Mutating a nanobody against a polyhydroxyalkanoic acid system protein

The target is a polyhydroxyalkanoic acid system protein from Gammaproteobacteria, possibly a single domain of it.

Target sequence: MSNIHVKRELDLNAEQCSALAEKLLDKLTAKFGGSYKPDGENYRYRHTAGVDATVEPRAGELTVNVKLGFMTRALAPQLEREMNKVLDEHLPA

Starting nanobody, numbered sequentially along the chain: QVQLVESGGGLVQAGGSLRLSCAASGRTSSIIVMGWFRQAPGKEREFVAAIVLAFDLTYYADSVKGRFTISRDNAKNTVYLQMNSLKPEDTAVYYCAASLRDSEGVEEEYFDYWGQGTQVTVSS

Modelled complex:
């Protein structure tokens, strides 16, 4: 069960959505640490302090699911805002 | 193994301030949460404040919120408790504590390592 679920419909092909996913994960890693790796068509982000995310780029859409530990649940509003901010900055209007 | 050493305790007049320090040594890269508890004579040890180090998320007991601030030194394995507007009821032994896991709360059973304690006495 995820604590955060973000889905954006995009006028982008699969490769462009994958590049956007990597941009999002680069920013997340730079801000909080942790790491990510490819997982098939998806990307898996982990931080040992209690953040686990999957980013699913597809033709026409990007889906992000984040699981937070008990003491990190307070991050949910901030994380959701930061993710949407990054997505808004890198998408056509 | 993690060792925690508190410092900064002492005697202070009501309304005054003190800053406590907790230095961690050993396997400090494994620490997820650091916090402060206190125990007054004849009472059970109670939670004061905690910080989730990776995210600088802070938690406070209602009795100290707005008066106490927990912080950390990124260059050192040290956590601080800034105590302002001190009251006689803040008199206690203050303990630093550390958890190596994301825990289900701030209850003392979730903390794996403890310091020896430092006395804070607030006179009226």
């Amino acid at each position: 069960m995820s604590n955060i679920h973000v889905k954006r419909e995009l006028d982008l092909n699969a490769e462009q959505c994958s590049a956007l996913a990597e941009k999002l994960l680069d920013k997340l890693t730079a801000k909080f640490g942790g790491s990510y790796k490819p997982d098939g068509e998806n990307y898996r982000y982990r931080h040992t302090a209690g953040v686990d995310a999957t980013v699913e780029p597809r033709a026409g859409e990007l889906t992000v699911n984040v699981k937070l530990g008990f003491m990190t649940r307070a991050l949910a509003p901030q994380l959701e805002r930061e993710m949407n901010k990054v997505l808004d900055e890198h998408l056509p209007a | 193994q993690v060792q925690l050493v508190e410092s900064g305790g002492g005697l202070v007049q009501a309304g005054g301030s003190l800053r406590l320090s907790c230095a961690a040594s050993g396997r400090t890269s494994s620490i997820i949460v650091m916090g402060w508890f206190r125990q007054a004579p004849g009472k059970e040890r109670e939670f004061v404040a905690a910080i989730v180090l990776a995210f600088d998320l802070t938690y406070y007991a209602d009795s100290v919120k707005g008066r106490f601030t927990i912080s950390r030194d990124n260059a050192k394995n040290t956590v601080y408790l800034q105590m302002n507007s001190l009251k006689p009821e803040d008199t206690a032994v203050y303990y630093c504590a550390a958890s190596l896991r994301d825990s289900e709360g701030v209850e003392e059973e979730y903390f794996d390592y403890w310091g020896q304690g430092t006395q804070v006495t607030v006179s009226s």

The structures and binding effects described here may be plausible, but all are computed and none has been measured.

The first variant carries D102->S in the nanobody's CDR3, where the aspartate rests against target A49 and G69 and hydrogen bonds to the backbone of M71. Predicted binding is stronger, and this becomes the working design. Serine keeps only the A49 contact, so the gain may come from having a small, uncharged polar group beside a largely nonpolar target loop.

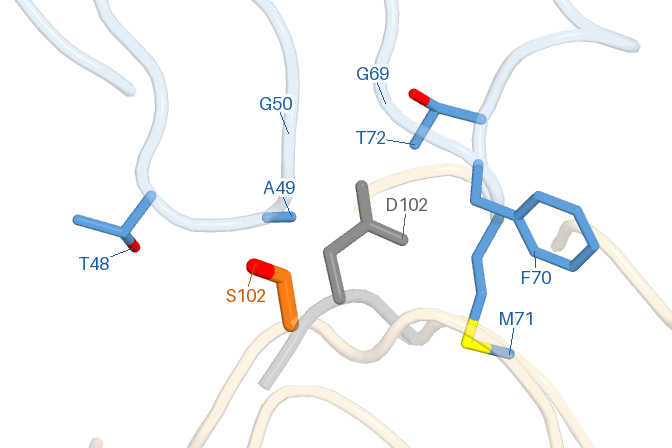
D102->S near target A49, G69 and M71, with the old side chain gray, the new one orange and target residues blue. Dashes in these pictures mark polar contacts in a single prediction; only those that persist from model to model count as bonds in the text.

In CDR2, F55->G removes a ring that lies among target F32, H47, A49, V51, T72 and L75. Computed binding goes down sharply, and no reliable pose emerges. Glycine probably leaves this mostly hydrophobic pocket empty while making the loop more flexible.

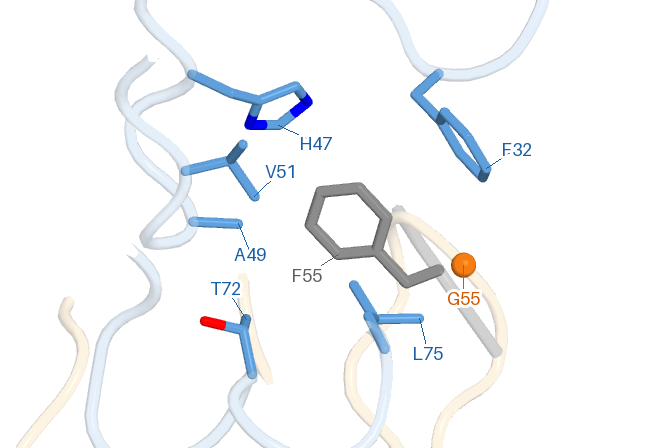
F55->G laid onto the earlier pose, with target F32, H47, A49, V51, T72 and L75.

A54->L/L57->M changes two CDR2 residues: A54 grazes target F32 and H47, while L57 sits against T72 and L75. The predicted effect is strongly negative, and the nanobody cannot be placed with confidence. Crowding at 54 or a poorer fit at 57 could be responsible, but this pair cannot distinguish them.

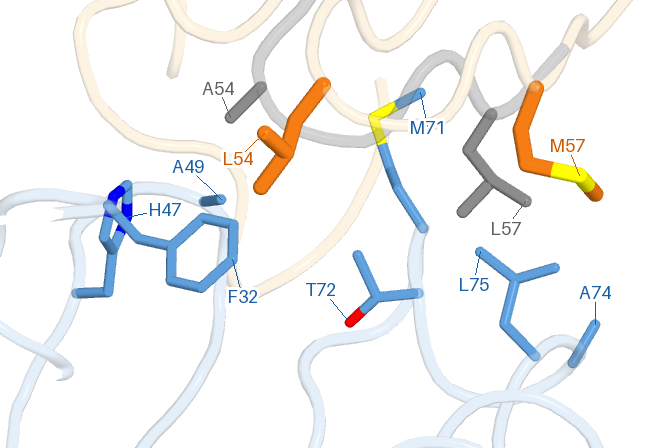
A54->L/L57->M with target F32, H47, T72 and L75.

S102->V replaces the serine beside target A49 with a branched, nonpolar residue. Predicted affinity falls. The pose is uncertain, but valine may be too bulky here, and it has no hydroxyl to offer the nearby target backbone.

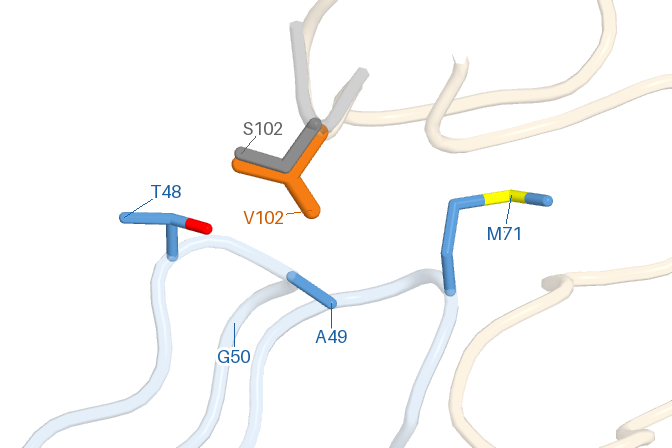
S102->V with target T48, A49, G50 and M71.

F55->L puts an aliphatic side chain in place of the ring that contacts target F32, H47, L75 and their neighbors. This is predicted to be harmful, though less so than glycine. No dependable pose is available, but the result suggests that hydrophobicity alone is insufficient and that reach or shape also matters.

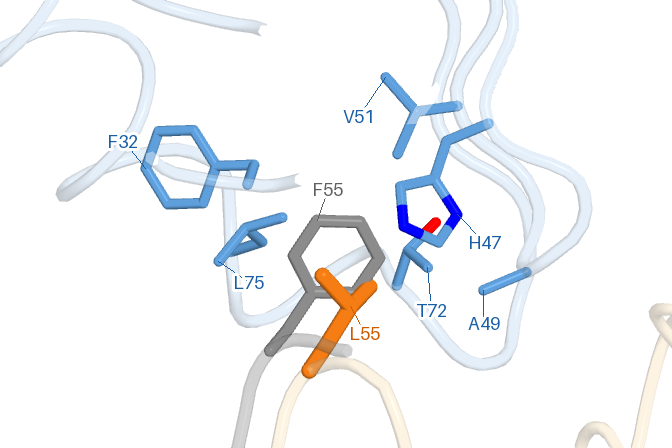
F55->L with target F32, H47, A49, V51, T72 and L75.

F55->M/S103->P changes that same pocket residue along with a CDR3 serine that only brushes target F70 and M71. Predicted binding is much stronger, and both mutations enter the working design. M55 retains the ring's contacts except V51, and P103 now lies against M71. Unbranched methionine may adapt to the pocket better than leucine, while proline may stiffen CDR3, but neither can be credited separately.

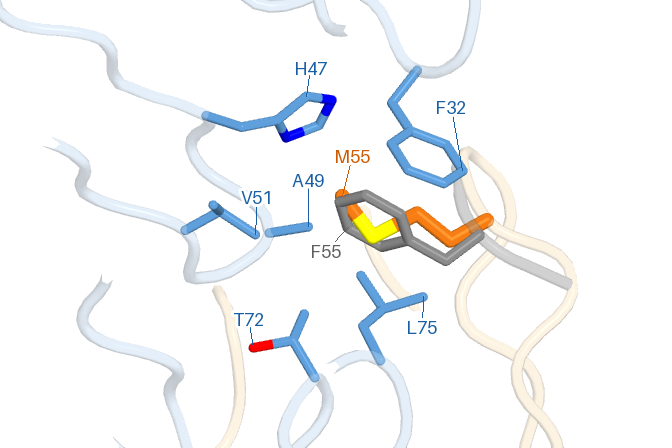
F55->M, from F55->M/S103->P, with target F32, H47, A49, V51, T72 and L75.

Next, L57->M alone replaces the leucine that meets target T72 and L75. Predicted affinity falls steeply. M57 touches A74 and L75 but misses T72, and the nanobody's M55 loses T72 as well. Leucine's compact branch seems to seat this part of CDR2, and this mutation could account for the earlier result with A54->L/L57->M.

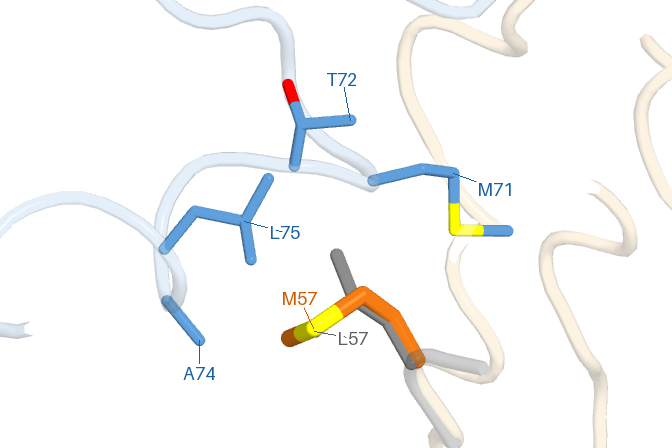
L57->M with target M71, T72, A74 and L75.

A50->K/Y59->V alters two CDR2 residues facing target M71. A50 scarcely reaches it, whereas Y59 leans on it and hydrogen bonds to its backbone. The pair is predicted to be very harmful, and it yields no trustworthy pose. Valine cannot make the tyrosine's side-chain hydrogen bond, and lysine brings a charge toward a nonpolar residue, so either could contribute.

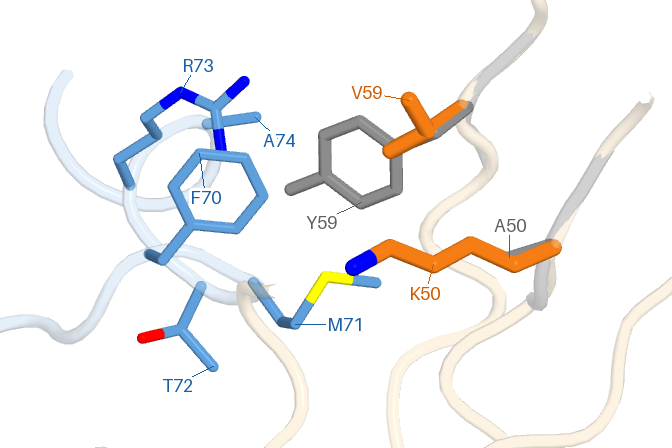
A50->K/Y59->V laid onto the earlier pose, with target F70, M71, T72 and R73.

I32->G/G105->W trims the CDR1 isoleucine that contacts target A49 and enlarges a CDR3 glycine at the edge of target F70. Computed binding drops a long way, leaving the placement unresolved. Lost packing at 32 and excess bulk at 105 are both possible causes.

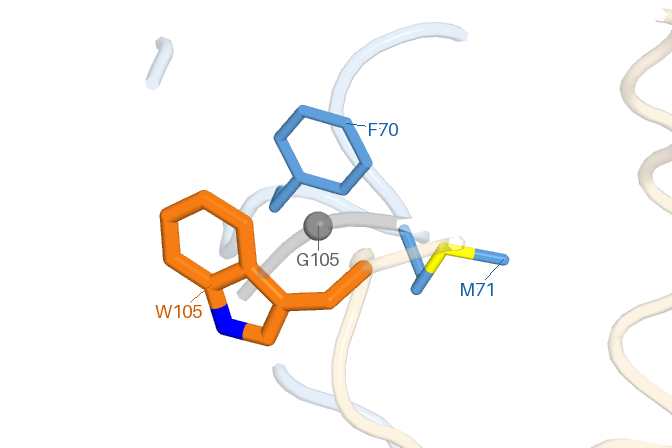
G105->W, from I32->G/G105->W, laid onto the earlier pose with target F70 and M71.

G105->Q gives that glycine, still only skimming target F70, a flexible polar side chain. The mutation is predicted to be harmless, with binding about unchanged, and it is not adopted. Q105 is equally peripheral, which probably explains the tolerance. The nanobody's V106 picks up a contact with M71, without a clear benefit.

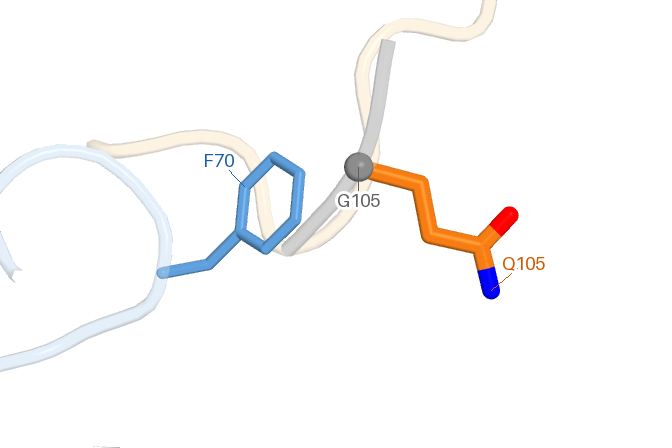
G105->Q with target F70.

Y59->W/S102->G changes two hydrogen-bonding residues. Y59 bonds to the backbone of target M71, and in the current model S102 both touches A49 and bonds to its backbone. Predicted binding is far weaker, with no convincing pose. Tryptophan may not reproduce the tyrosine's geometry, and glycine may loosen CDR3; their shares are unknown.

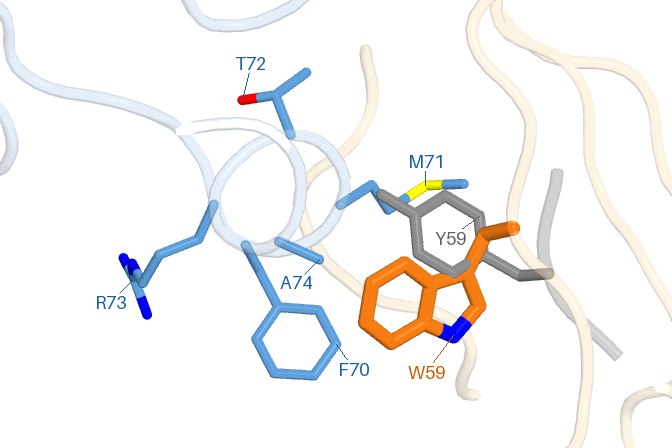
Y59->W, from Y59->W/S102->G, with target F70, M71, T72 and R73.

A50->L/S102->P enlarges the alanine just within reach of target M71 and replaces the serine bonded to A49. The predicted effect is negative. L50 now contacts M71, but the nanobody's V33 no longer does. P102 stays against A49 without the hydrogen bond, as it has neither a hydroxyl nor a backbone NH. The variant appears to trade one packing contact for another while giving up a polar one.

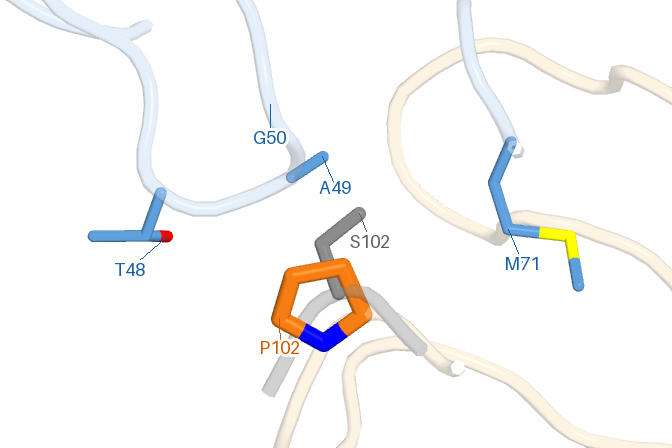
S102->P, from A50->L/S102->P, with target T48, A49, G50 and M71.

In CDR1, I32->L swaps the residue lying against target A49 for its isomer. Computed binding goes down. Leucine touches T48 instead, suggesting that isoleucine's branch near the backbone is better placed to meet A49.

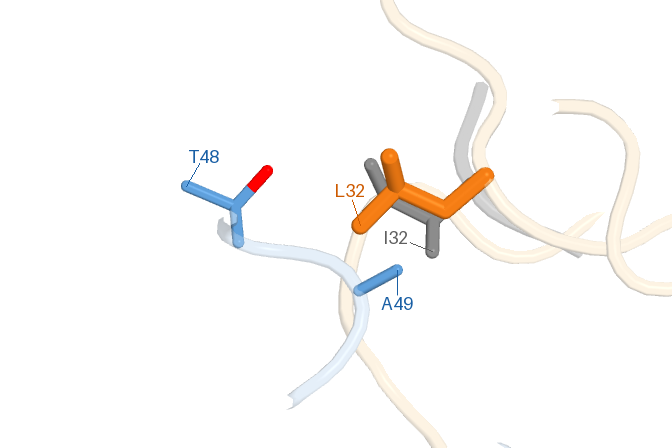
I32->L with target T48 and A49.

Y59->D puts a short acidic residue where tyrosine packs against target M71 and bonds to its backbone. Predicted binding is weaker. D59 forms a salt bridge with target R73, but both M71 interactions disappear and the nanobody's M55 loses T72. A charge pair that is probably exposed to water seems a poor exchange for the ring and its hydroxyl.

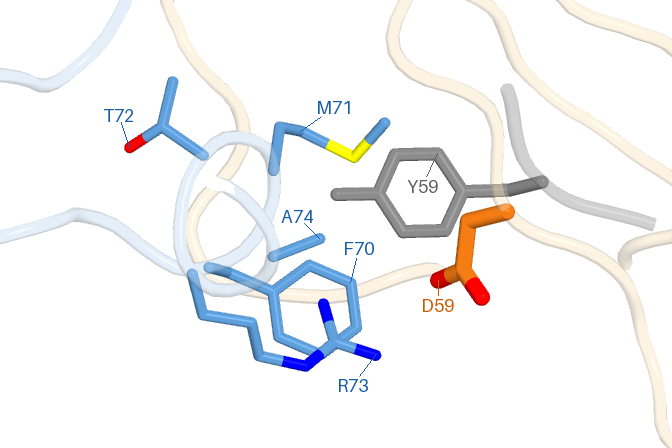
Y59->D with target F70, M71, T72 and R73.

L57->F/Y59->Q replaces both the leucine beside target T72 and L75 and the tyrosine on M71. Predicted affinity falls sharply, and the model settles on no clear pose. The mutations are not separated, but each disturbs a position where a single substitution was already unfavorable.

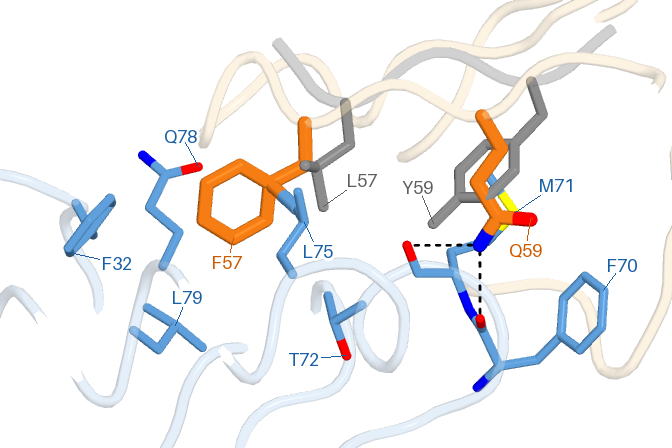
L57->F/Y59->Q with target F32, M71, T72 and L75.

P103->V exchanges the CDR3 proline against target M71 for a nonpolar residue of similar size. The change is predicted to be harmful. Valine still touches M71, but the neighboring S102 loses its hydrogen bond to target A49. Proline therefore seems to help by shaping the loop as well as by packing.

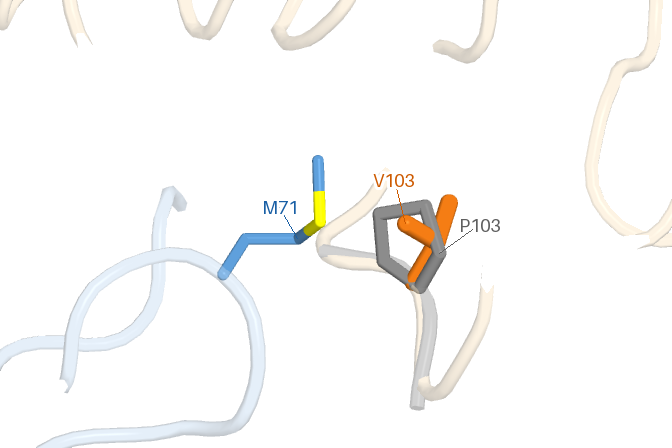
P103->V with target M71.

G105->Q/V106->L combines glutamine at the fringe of target F70 with a change to the CDR3 valine that rests on F70. Predicted affinity rises, and the working design takes both mutations. Q105 remains marginal, while L106 spans F70 and M71. Since G105->Q alone made no appreciable difference, leucine's longer reach is the likely source of the gain.

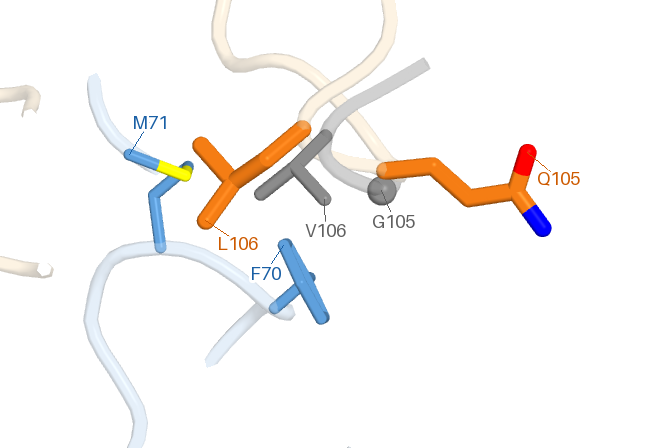
G105->Q/V106->L with target F70 and M71.

A54->S/P103->S introduces serines in place of the CDR2 alanine that lightly touches target K31, F32 and H47 and the proline against M71. The predicted effect is strongly negative, with no credible pose. Losing the proline fits the valine result, although a hydroxyl at 54 might also contribute.

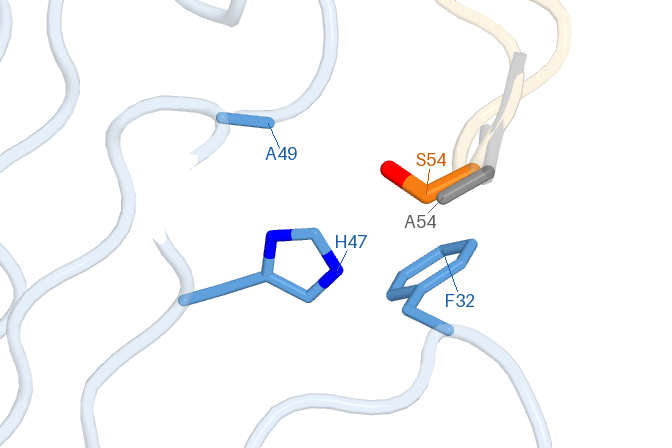
A54->S, from A54->S/P103->S, laid onto the earlier pose with target F32, H47 and A49.

The best design overall carries F55->M/D102->S/S103->P/G105->Q/V106->L. Its predicted binding is much stronger than that of the starting nanobody, and its modelled interface is moderately confident.

Final sequence: QVQLVESGGGLVQAGGSLRLSCAASGRTSSIIVMGWFRQAPGKEREFVAAIVLAMDLTYYADSVKGRFTISRDNAKNTVYLQMNSLKPEDTAVYYCAASLRSPEQLEEEYFDYWGQGTQVTVSS

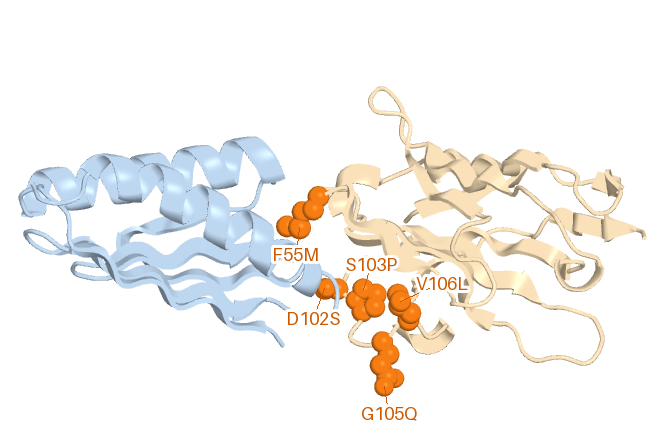
The final complex, with the target pale blue, the nanobody pale orange and side chains that differ from the start as orange spheres.

For this target, the predictions favor closely fitted nonpolar side chains supported by hydrogen bonds to the target backbone. Target M71 is the hub, surrounded by the nanobody's V33, V52, Y59, P103 and L106, with L106 also covering F70. The pocket lined by target F32, H47, A49, T72 and L75 suits a large hydrophobic residue at nanobody position 55: methionine in the best design, or phenylalanine ahead of leucine or glycine. Beside it, leucine is preferred at 57, and isoleucine at 32 meets target T48 and A49.

The favored polar residues are tyrosine at 59, bonded to the M71 backbone, and a small serine at 102, bonded to the A49 backbone and apparently positioned by proline at 103. Position 105 tolerates glycine or glutamine. The alanines at 50 and 54 are reasonable to keep, although they were changed only in pairs. The predictions argue against emptying the pocket, placing aspartate or valine at 102, trading Y59 for a salt bridge, or assuming that similar hydrophobic residues are interchangeable at 32, 57 and 103.